# Side-chain substitutions in a nanobody designed against ZapA

The target is cell division protein ZapA from an unclassified Prevotella.

Target sequence: MRKLFKNKEKKHLKIHIYEWDIDVYVPENEEQRYIKAAENVSQKIEAYMDIYVRQQYVPQKSYMEILLMTLLDIAVTSTEKERVLGFNKFWRRINNIIKNK

Starting nanobody, numbered sequentially along the chain: QVQLVESGGGLVQAGGSLRLSCAASGRTSSIKVMGWFRQAQGKEREFVATIKWRSGTTYYTNSVKGRFTISRDDATNTVYLQMNSLKPEDTAIYYCAATKRYIPVWSEDPSKYSYWGQGTQVTVSS

Here is the predicted structure of the unmutated complex.
């Protein structure tokens, strides 16, 4: 039995996102990353919920709109990170060429 | 483990007022929502009011809006229900409930709450 492929195995994990529980399959040894991400998502949902309910927007803002605002927030943040990572990856390649023999 | 202890129930005439208290003890640090439910004889337990612990956002069932006020005291981990203009229809056992789960403030579903008090009787005479 080869051990080289154990890192690609998926593990079942029950994830709690806001009021929902979902069953996901995650790469081995990434369980805590998914749990942390789920808590961060829940906190953003709660923050948007608190803003809209306190400003009496809930009758005019559906639960779905609050969830979509959370998704948009995450997508914008991820797009910004990908731009920064791409830039840093480019400079690592440049530095490696200069140092490479 | 969270323990909830209600107090302040009793007999009151219609139009009167009562203030219920619910003291939370034990591992309370991650409680996100507390609320009040009530159960009249022969009826199912019904939602009364909710308060989100961090934000203080509140929500009420329609029949108590304008008469009941839910509030909290962070220092004592205590939730209150101020009940004014009481009606005979408000007669019930009142239960304090809490959860460490995220739920929307408008959730009236008792199955979302993990911790419950033993209840305190409120009787409103005509």
């Amino acid at each position: 039995m080869r051990k080289l492929f154990k890192n690609k195995e998926k593990k079942h994990l029950k994830i709690h996102i806001y009021e929902w529980d979902i069953d996901v399959y995650v790469p081995e040894n990434e369980e805590q990353r998914y749990i942390k991400a789920a808590e961060n998502v829940s906190q953003k949902i709660e923050a948007y919920m608190d803003i809209y309910v306190r400003q009496q927007y809930v009758p005019q803002k559906s639960y779905m709109e609050i969830l979509l605002m959370t998704l948009l927030d995450i997508a914008v943040t991820s797009t910004e990170k990908e731009r920064v990572l791409g830039f840093n990856k480019f400079w690592r390649r440049i530095n490696n060429i200069i140092k490479n023999k | 483990q969270v323990q909830l202890v209600e107090s302040g129930g009793g007999l009151v005439q219609a139009g009167g007022s009562l203030r219920l208290s619910c003291a939370a003890s034990g591992r309370t640090s991650s409680i996100k929502v507390m609320g009040w439910f009530r159960q009249a004889q022969g009826k199912e337990r019904e939602f009364v009011a909710t308060i989100k612990w961090r934000s203080g956002t509140t929500y009420y069932t329609n029949s108590v809006k304008g008469r009941f006020t839910i509030s909290r005291d962070d220092a004592t981990n205590t939730v209150y229900l101020q009940m004014n203009s009481l009606k005979p229809e408000d007669t019930a056992i009142y239960y304090c409930a809490a959860t460490k789960r995220y739920i929307p403030v408008w959730s009236e579903d008792p199955s979302k709450y993990s911790y419950w008090g033993q209840g305190t009787q409120v009787t409103v005479s005509s």

All structures and binding effects described here are predicted by computation, not measured.

## 1. Y102I+P104D+W106F

All three substitutions lie in the binder's CDR3 loop. Tyr102 packs against target Tyr18, Glu39, Ser42 and Glu46 and hydrogen-bonds to Glu39. Binder Pro104 touches target Glu19, Met49 and Tyr63, while binder Trp106 touches target Met49, Val58 and Tyr63.

With Y102I+P104D+W106F, predicted affinity falls sharply, and the starting design remains the current lead. No reliable pose emerges. Lost aromatic packing and a new carboxylate near target Glu19 are both plausible causes.

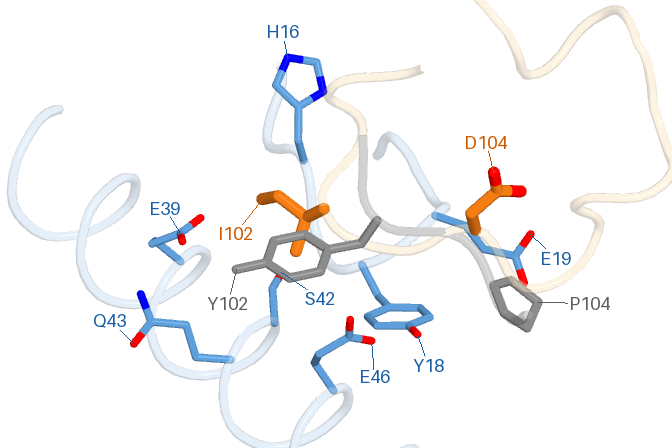
Y102I+P104D laid onto the earlier pose near target Tyr18, Glu19 and Glu39, with old side chains gray, new ones orange and target residues blue. In every panel, a dashed line is a polar contact in that particular model; the text counts only contacts that most of the models share.

## 2. Y102F+I103F

Binder Tyr102 gives up its hydroxyl but keeps its ring. Its neighbor Ile103 hydrogen-bonds through the backbone to target Tyr18.

In this variant, modelled recognition of the target is much poorer, and the binding geometry is uncertain. Phenylalanine cannot reproduce the hydrogen bond to target Glu39, although added bulk at binder position 103 could also be responsible.

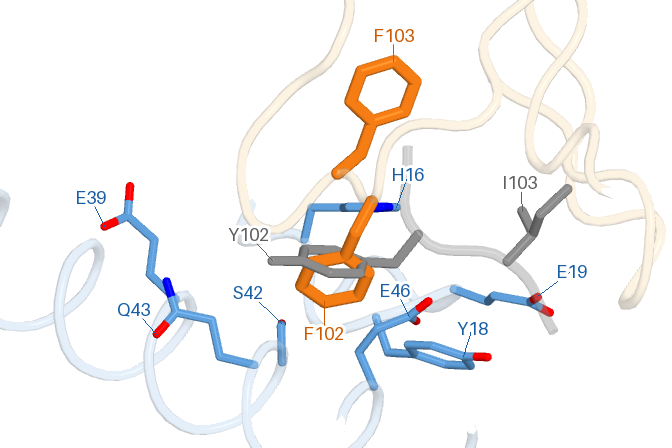
Y102F+I103F near target Tyr18, Glu19 and Glu39.

## 3. Y102F+P104V

The same hydroxyl is removed, now alongside replacement of binder Pro104, which rests against target Glu19, Met49 and Tyr63.

Computationally, this binder compares very unfavorably with the current lead and finds no dependable placement. Valine is hydrophobic but lacks proline's backbone restraint, so a looser CDR3 may compound the missing hydrogen bond.

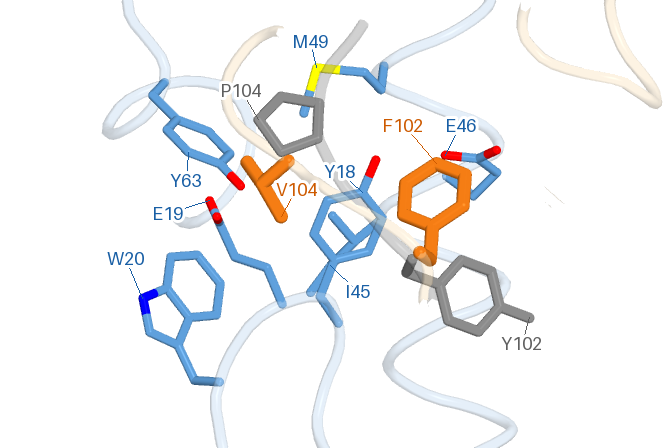
Y102F+P104V laid onto the earlier pose near target Tyr18, Met49 and Tyr63.

## 4. S55D+Y102K+I103T

Ser55, in the binder's CDR2, packs against and hydrogen-bonds to target Asp50 and makes a backbone hydrogen bond to target Arg54. Binder Tyr102 and Ile103 both engage target Tyr18.

Predicted affinity shows a steep decline from the current lead, with no trustworthy pose. Aspartate may be repelled by target Asp50, and lysine, despite the nearby glutamates, lacks tyrosine's flat packing surface.

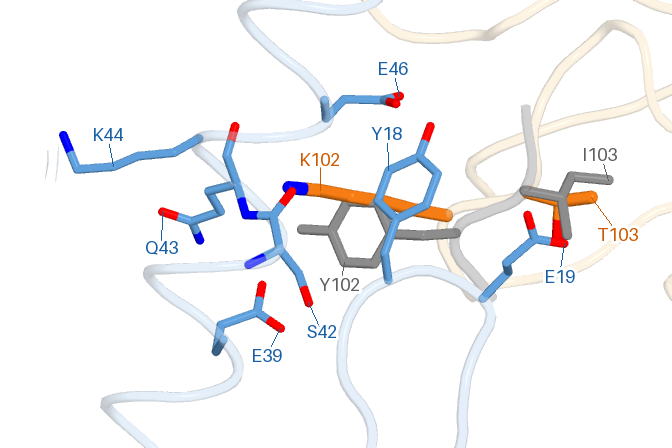
Y102K+I103T laid onto the earlier pose near target Tyr18, Glu39 and Glu46.

## 5. R54I+P104I+W106R

Binder Arg54, in CDR2, only grazes target Glu46. Binder Pro104 and Trp106 share target Met49 and Tyr63.

The combination appears highly detrimental to predicted binding, and its contacts cannot be assigned with confidence. Losing proline's rigidity and placing a charge against a largely hydrophobic patch could each contribute.

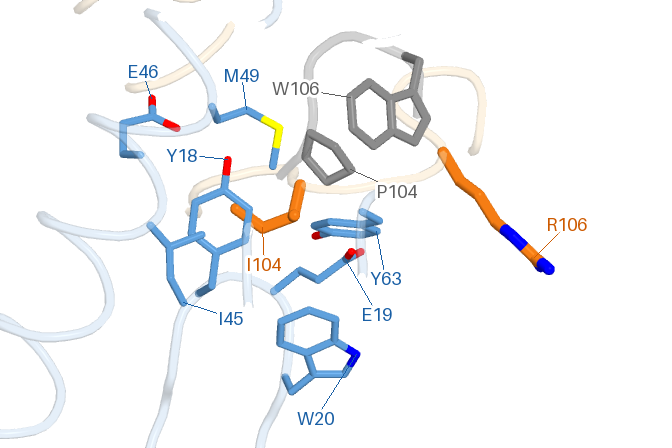
P104I+W106R laid onto the earlier pose near target Glu19, Met49 and Tyr63.

## 6. S55Q+Y102V

Binder Ser55, which hydrogen-bonds to target Asp50, is lengthened. Binder Tyr102, which spans target Tyr18, Glu39, Ser42 and Glu46, is shortened.

With S55Q+Y102V, expected affinity drops far below that of the current lead, and the pose is unresolved. Valine probably cannot fill the tyrosine's site, while glutamine may be too long for the serine's.

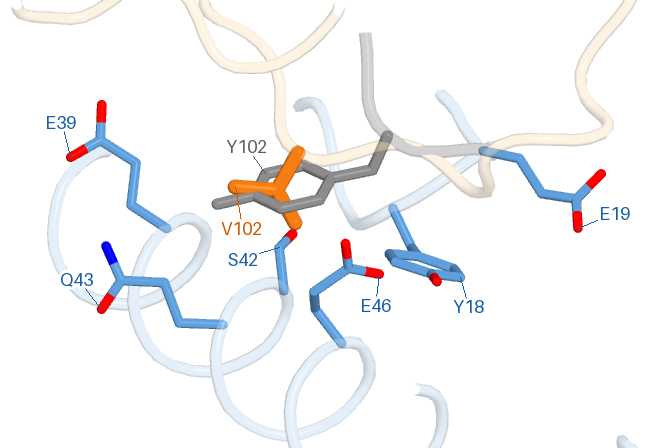
Y102V near target Tyr18, Glu39, Ser42 and Glu46.

## 7. V33T+T58Y

Neither Val33 in the binder's CDR1 nor Thr58 in its CDR2 makes steady contact with the target.

In the V33T+T58Y variant, predicted recognition is better, and this design becomes the current lead. Binder Thr33 remains uninvolved and Tyr58 just brushes target Val53, while binder Trp106 trades target Val58 for Pro59 and Gln60. These modest changes do not clearly explain the gain.

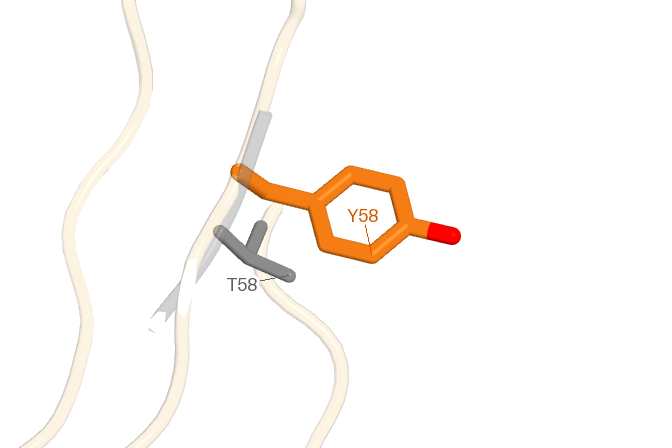
T58Y, with no target residue close enough to be drawn.

## 8. S55R+Y102I

Binder Ser55 hydrogen-bonds to target Asp50 and, through the backbone, to target Arg54. Binder Tyr102 supplies aromatic packing and the hydrogen bond to target Glu39.

Computationally, this variant binds far less favorably than the current lead. Binder Arg55 forms salt bridges with target Glu46 and Asp50, and binder Ile102 packs against target Tyr18, Ser42, Gln43 and Glu46. However, the Glu39 bond disappears, binder Thr57 releases target Asp50 and Val53, and binder Ile103 loses its backbone bond to target Tyr18. The new charge pairing apparently cannot compensate for these losses.

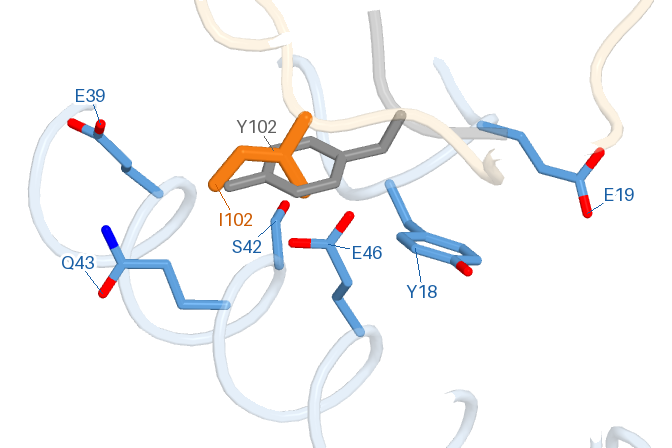
Y102I near target Tyr18, Glu39, Gln43 and Glu46.

## 9. S55T+I103M

Binder Ser55, the partner of target Asp50 and Arg54, gains a methyl group. Binder Ile103, backbone-bonded to target Tyr18, becomes unbranched.

Modelled affinity declines relative to the current lead. Binder Thr55 keeps the Asp50 hydrogen bond and Met103 the Tyr18 bond, but the backbone bond to target Arg54 is lost. Binder Lys52 stops packing on target Glu46, which gains a salt bridge from binder Arg54. This reshuffling does not identify a clear cause.

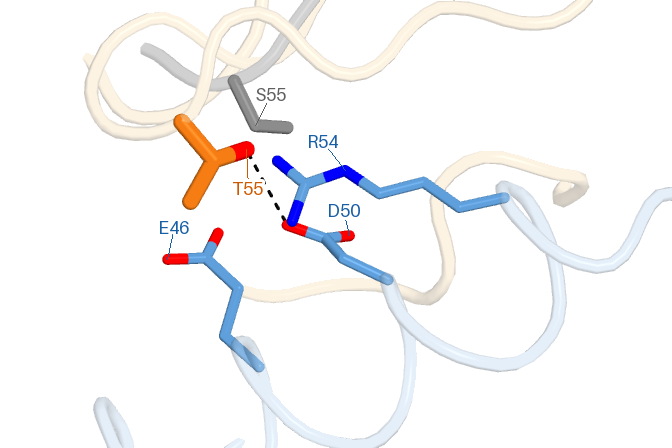
S55T near target Glu46, Asp50 and Arg54.

## 10. T57N+V105I

In the current lead, binder Thr57 hydrogen-bonds to target Asp50 and Arg54 and packs against target Val53, which binder Val105 in CDR3 also touches.

T57N+V105I appears beneficial to predicted binding and is carried forward. Binder Asn57 hydrogen-bonds to the backbone of target Val53, and binder Ile105 still packs against that residue. Binder Tyr58 gains a hydrogen bond to target Gln56, and binder Tyr59 reaches target Gln55. Closer engagement of this target loop may outweigh some lost packing by binder Pro104 and Trp106.

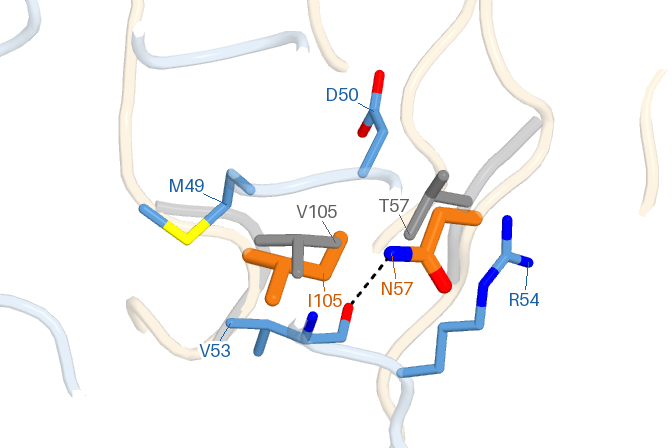
T57N+V105I near target Asp50, Val53 and Arg54.

## 11. K52V+R101E

Both binder residues form salt bridges: Lys52 in CDR2 with target Glu46, against which it also packs, and Arg101 in CDR3 with target Asp21.

With K52V+R101E, predicted affinity falls steeply, and no convincing pose remains. Neither replacement can pair with a carboxylate, and glutamate probably repels target Asp21, suggesting that this acidic surface needs complementary positive charge.

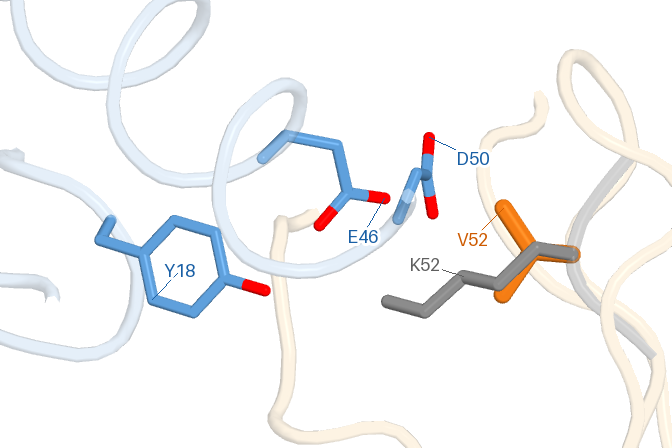
K52V laid onto the earlier pose near target Tyr18, Glu46 and Asp50.

## 12. Y59N+Y102H+P104W

Binder Tyr59, in CDR2, packs against target Gln55. Binder Tyr102 retains its packing and its bond to target Glu39, and binder Pro104 touches target Glu19 and Tyr63.

In this variant, computed recognition is much poorer, and the placement is unreliable. Histidine may be too short to reach Glu39, tryptophan too large for the proline's site, and asparagine too small to cover Gln55.

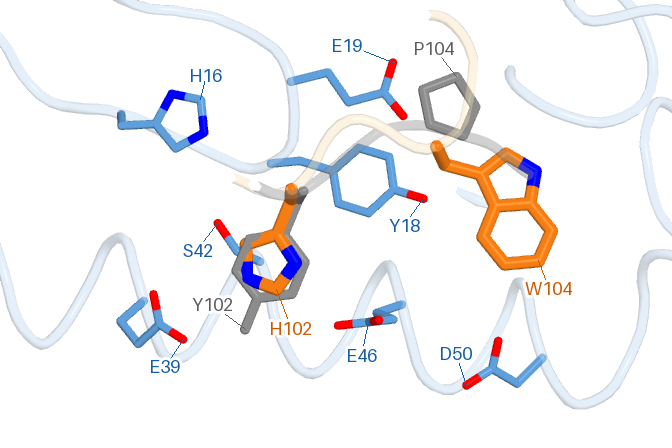
Y102H+P104W near target Tyr18, Glu19 and Glu39.

## 13. Y59W+W106F+E108K

Binder Tyr59 touches target Gln55, and binder Trp106 packs against target Met49, Val53 and Tyr63. Glu108, in the binder's CDR3, has no stable contact.

Computationally, this variant binds more favorably than the current lead and replaces it. Binder Trp59 spreads across target Val53, Arg54, Gln55 and Gln60, while binder Phe106 keeps the tryptophan's partners. Binder Asn57 adds packing on target Arg54, and binder Pro104 regains target Tyr18. The broader ring at position 59 is a plausible cause. Binder Lys108 makes no steady contact, though its charge may suit the acidic surface.

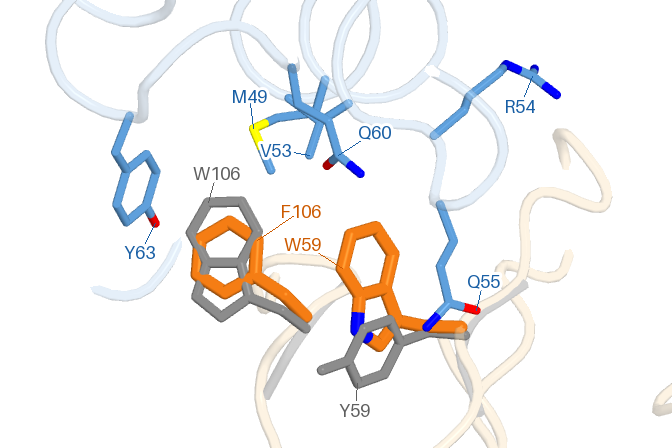
W106F+Y59W near target Met49, Val53, Arg54, Gln55, Gln60 and Tyr63.

## 14. Y58W+F106E

Binder Tyr58 lightly touches target Gln55 and Gln56, while binder Phe106 covers target Met49, Val53 and Tyr63.

Predicted affinity shows a large decline from the current lead. Binder Trp58 packs against target Arg54 and makes a backbone hydrogen bond to it, but binder Glu106 retains only target Val53. Binder Ser55 and Asn57 lose their hydrogen bonds to target Asp50 and Val53. A carboxylate probably suits the hydrophobic patch poorly, although Trp58 may also displace CDR2.

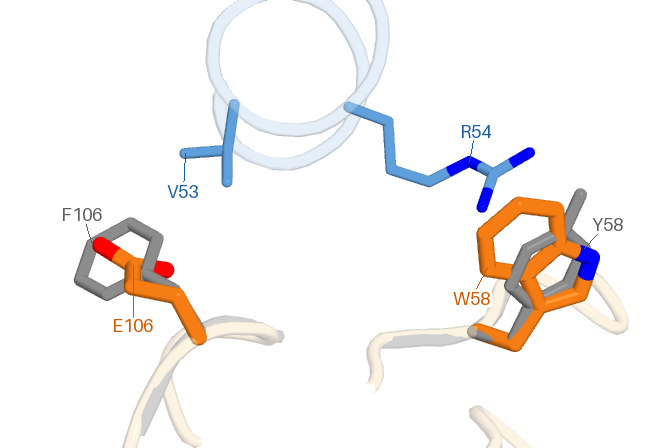
F106E+Y58W near target Val53 and Arg54, with the old binder laid onto the new pose.

## 15. N57S+F106W

Binder Asn57 hydrogen-bonds to the backbone of target Val53 and packs against target Arg54. Binder Phe106, on target Met49, Val53 and Tyr63, reverts to tryptophan.

The pair appears detrimental to modelled binding. Binder Trp106 keeps the same partners, but Ser57 lacks the Val53 bond. Binder Trp59 leaves target Arg54 and Gln55 for Gln56, and the backbone bond from binder Tyr60 moves from target Gln55 to Gln56. This suggests that asparagine holds the target loop in register, though the substitutions are not tested separately.

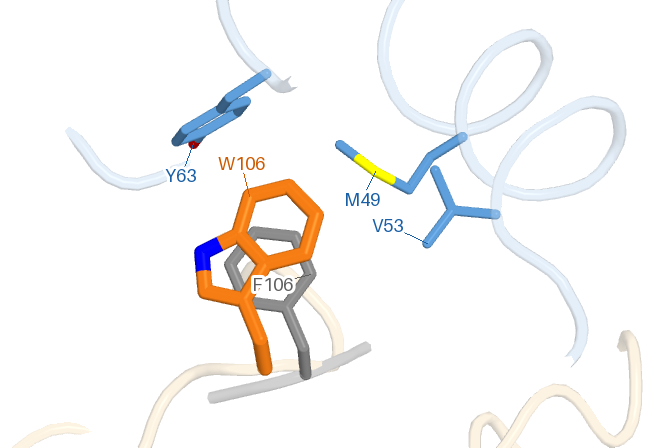
F106W near target Met49, Val53 and Tyr63.

## 16. K52Q+N57G+Y58E

Within the binder's CDR2, Lys52 forms a salt bridge with target Glu46, Asn57 engages target Val53 and Arg54, and Tyr58 grazes target Gln55 and Gln56.

With these substitutions, expected affinity falls sharply. Binder Gln52 packs against Glu46 without the salt bridge, while binder Gly57 and Glu58 only skim target Asp50 and Arg54. Binder Ser55 loses its bond to Asp50, and binder Trp59 and Tyr60 release Gln55. Reduced positive charge and the missing asparagine probably loosen CDR2 together.

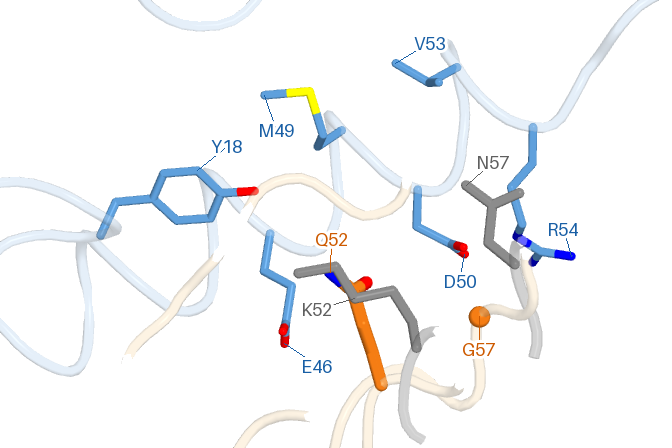
K52Q+N57G near target Glu46, Asp50, Val53 and Arg54.

## What the predictions favor

The best design comes from trial 13 and carries V33T+T57N+T58Y+Y59W+V105I+W106F+E108K. It is predicted to bind far better than the starting nanobody, with a confidently modelled interface.

Final sequence: QVQLVESGGGLVQAGGSLRLSCAASGRTSSIKTMGWFRQAQGKEREFVATIKWRSGNYWYTNSVKGRFTISRDDATNTVYLQMNSLKPEDTAIYYCAATKRYIPIFSKDPSKYSYWGQGTQVTVSS

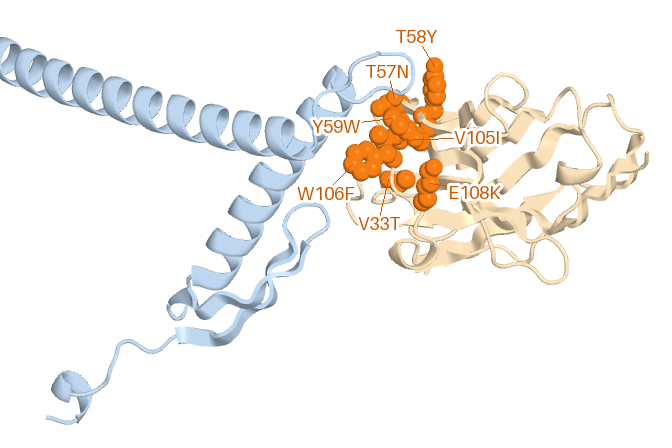
The final complex, with the target pale blue, the binder pale orange and side chains that differ from the start as orange spheres.

Because every trial combines substitutions, the preferences at individual positions are inferences. In CDR3, the predictions favor Tyr102, whose ring packs against target Tyr18, Ser42 and Glu46 and whose hydroxyl can reach target Glu39. They also favor keeping the backbone bond from binder Ile103 to target Tyr18, and a compact, rigid Pro104. Binder position 106 calls for an aromatic ring against target Met49, Val53 and Tyr63, and both phenylalanine and tryptophan make those contacts.

The target's acidic residues favor positive partners: binder Lys52 for Glu46, Arg101 for Asp21 and Lys112 for Glu19. Target Asp50 is best served by the small hydroxyl side chain of binder Ser55. Along the target loop beginning at Val53, the predictions favor an amide at binder position 57 and a broad aromatic ring at 59, supported by framework Tyr60 and Lys65 at target Gln55.

The predictions argue against replacing binder Tyr102 or Pro104, enlarging Ser55, removing the positive charges, putting a charge at position 106, or placing carboxylates beside the target's own. They favor preserving this core while extending CDR2 contact along the neighboring target loop.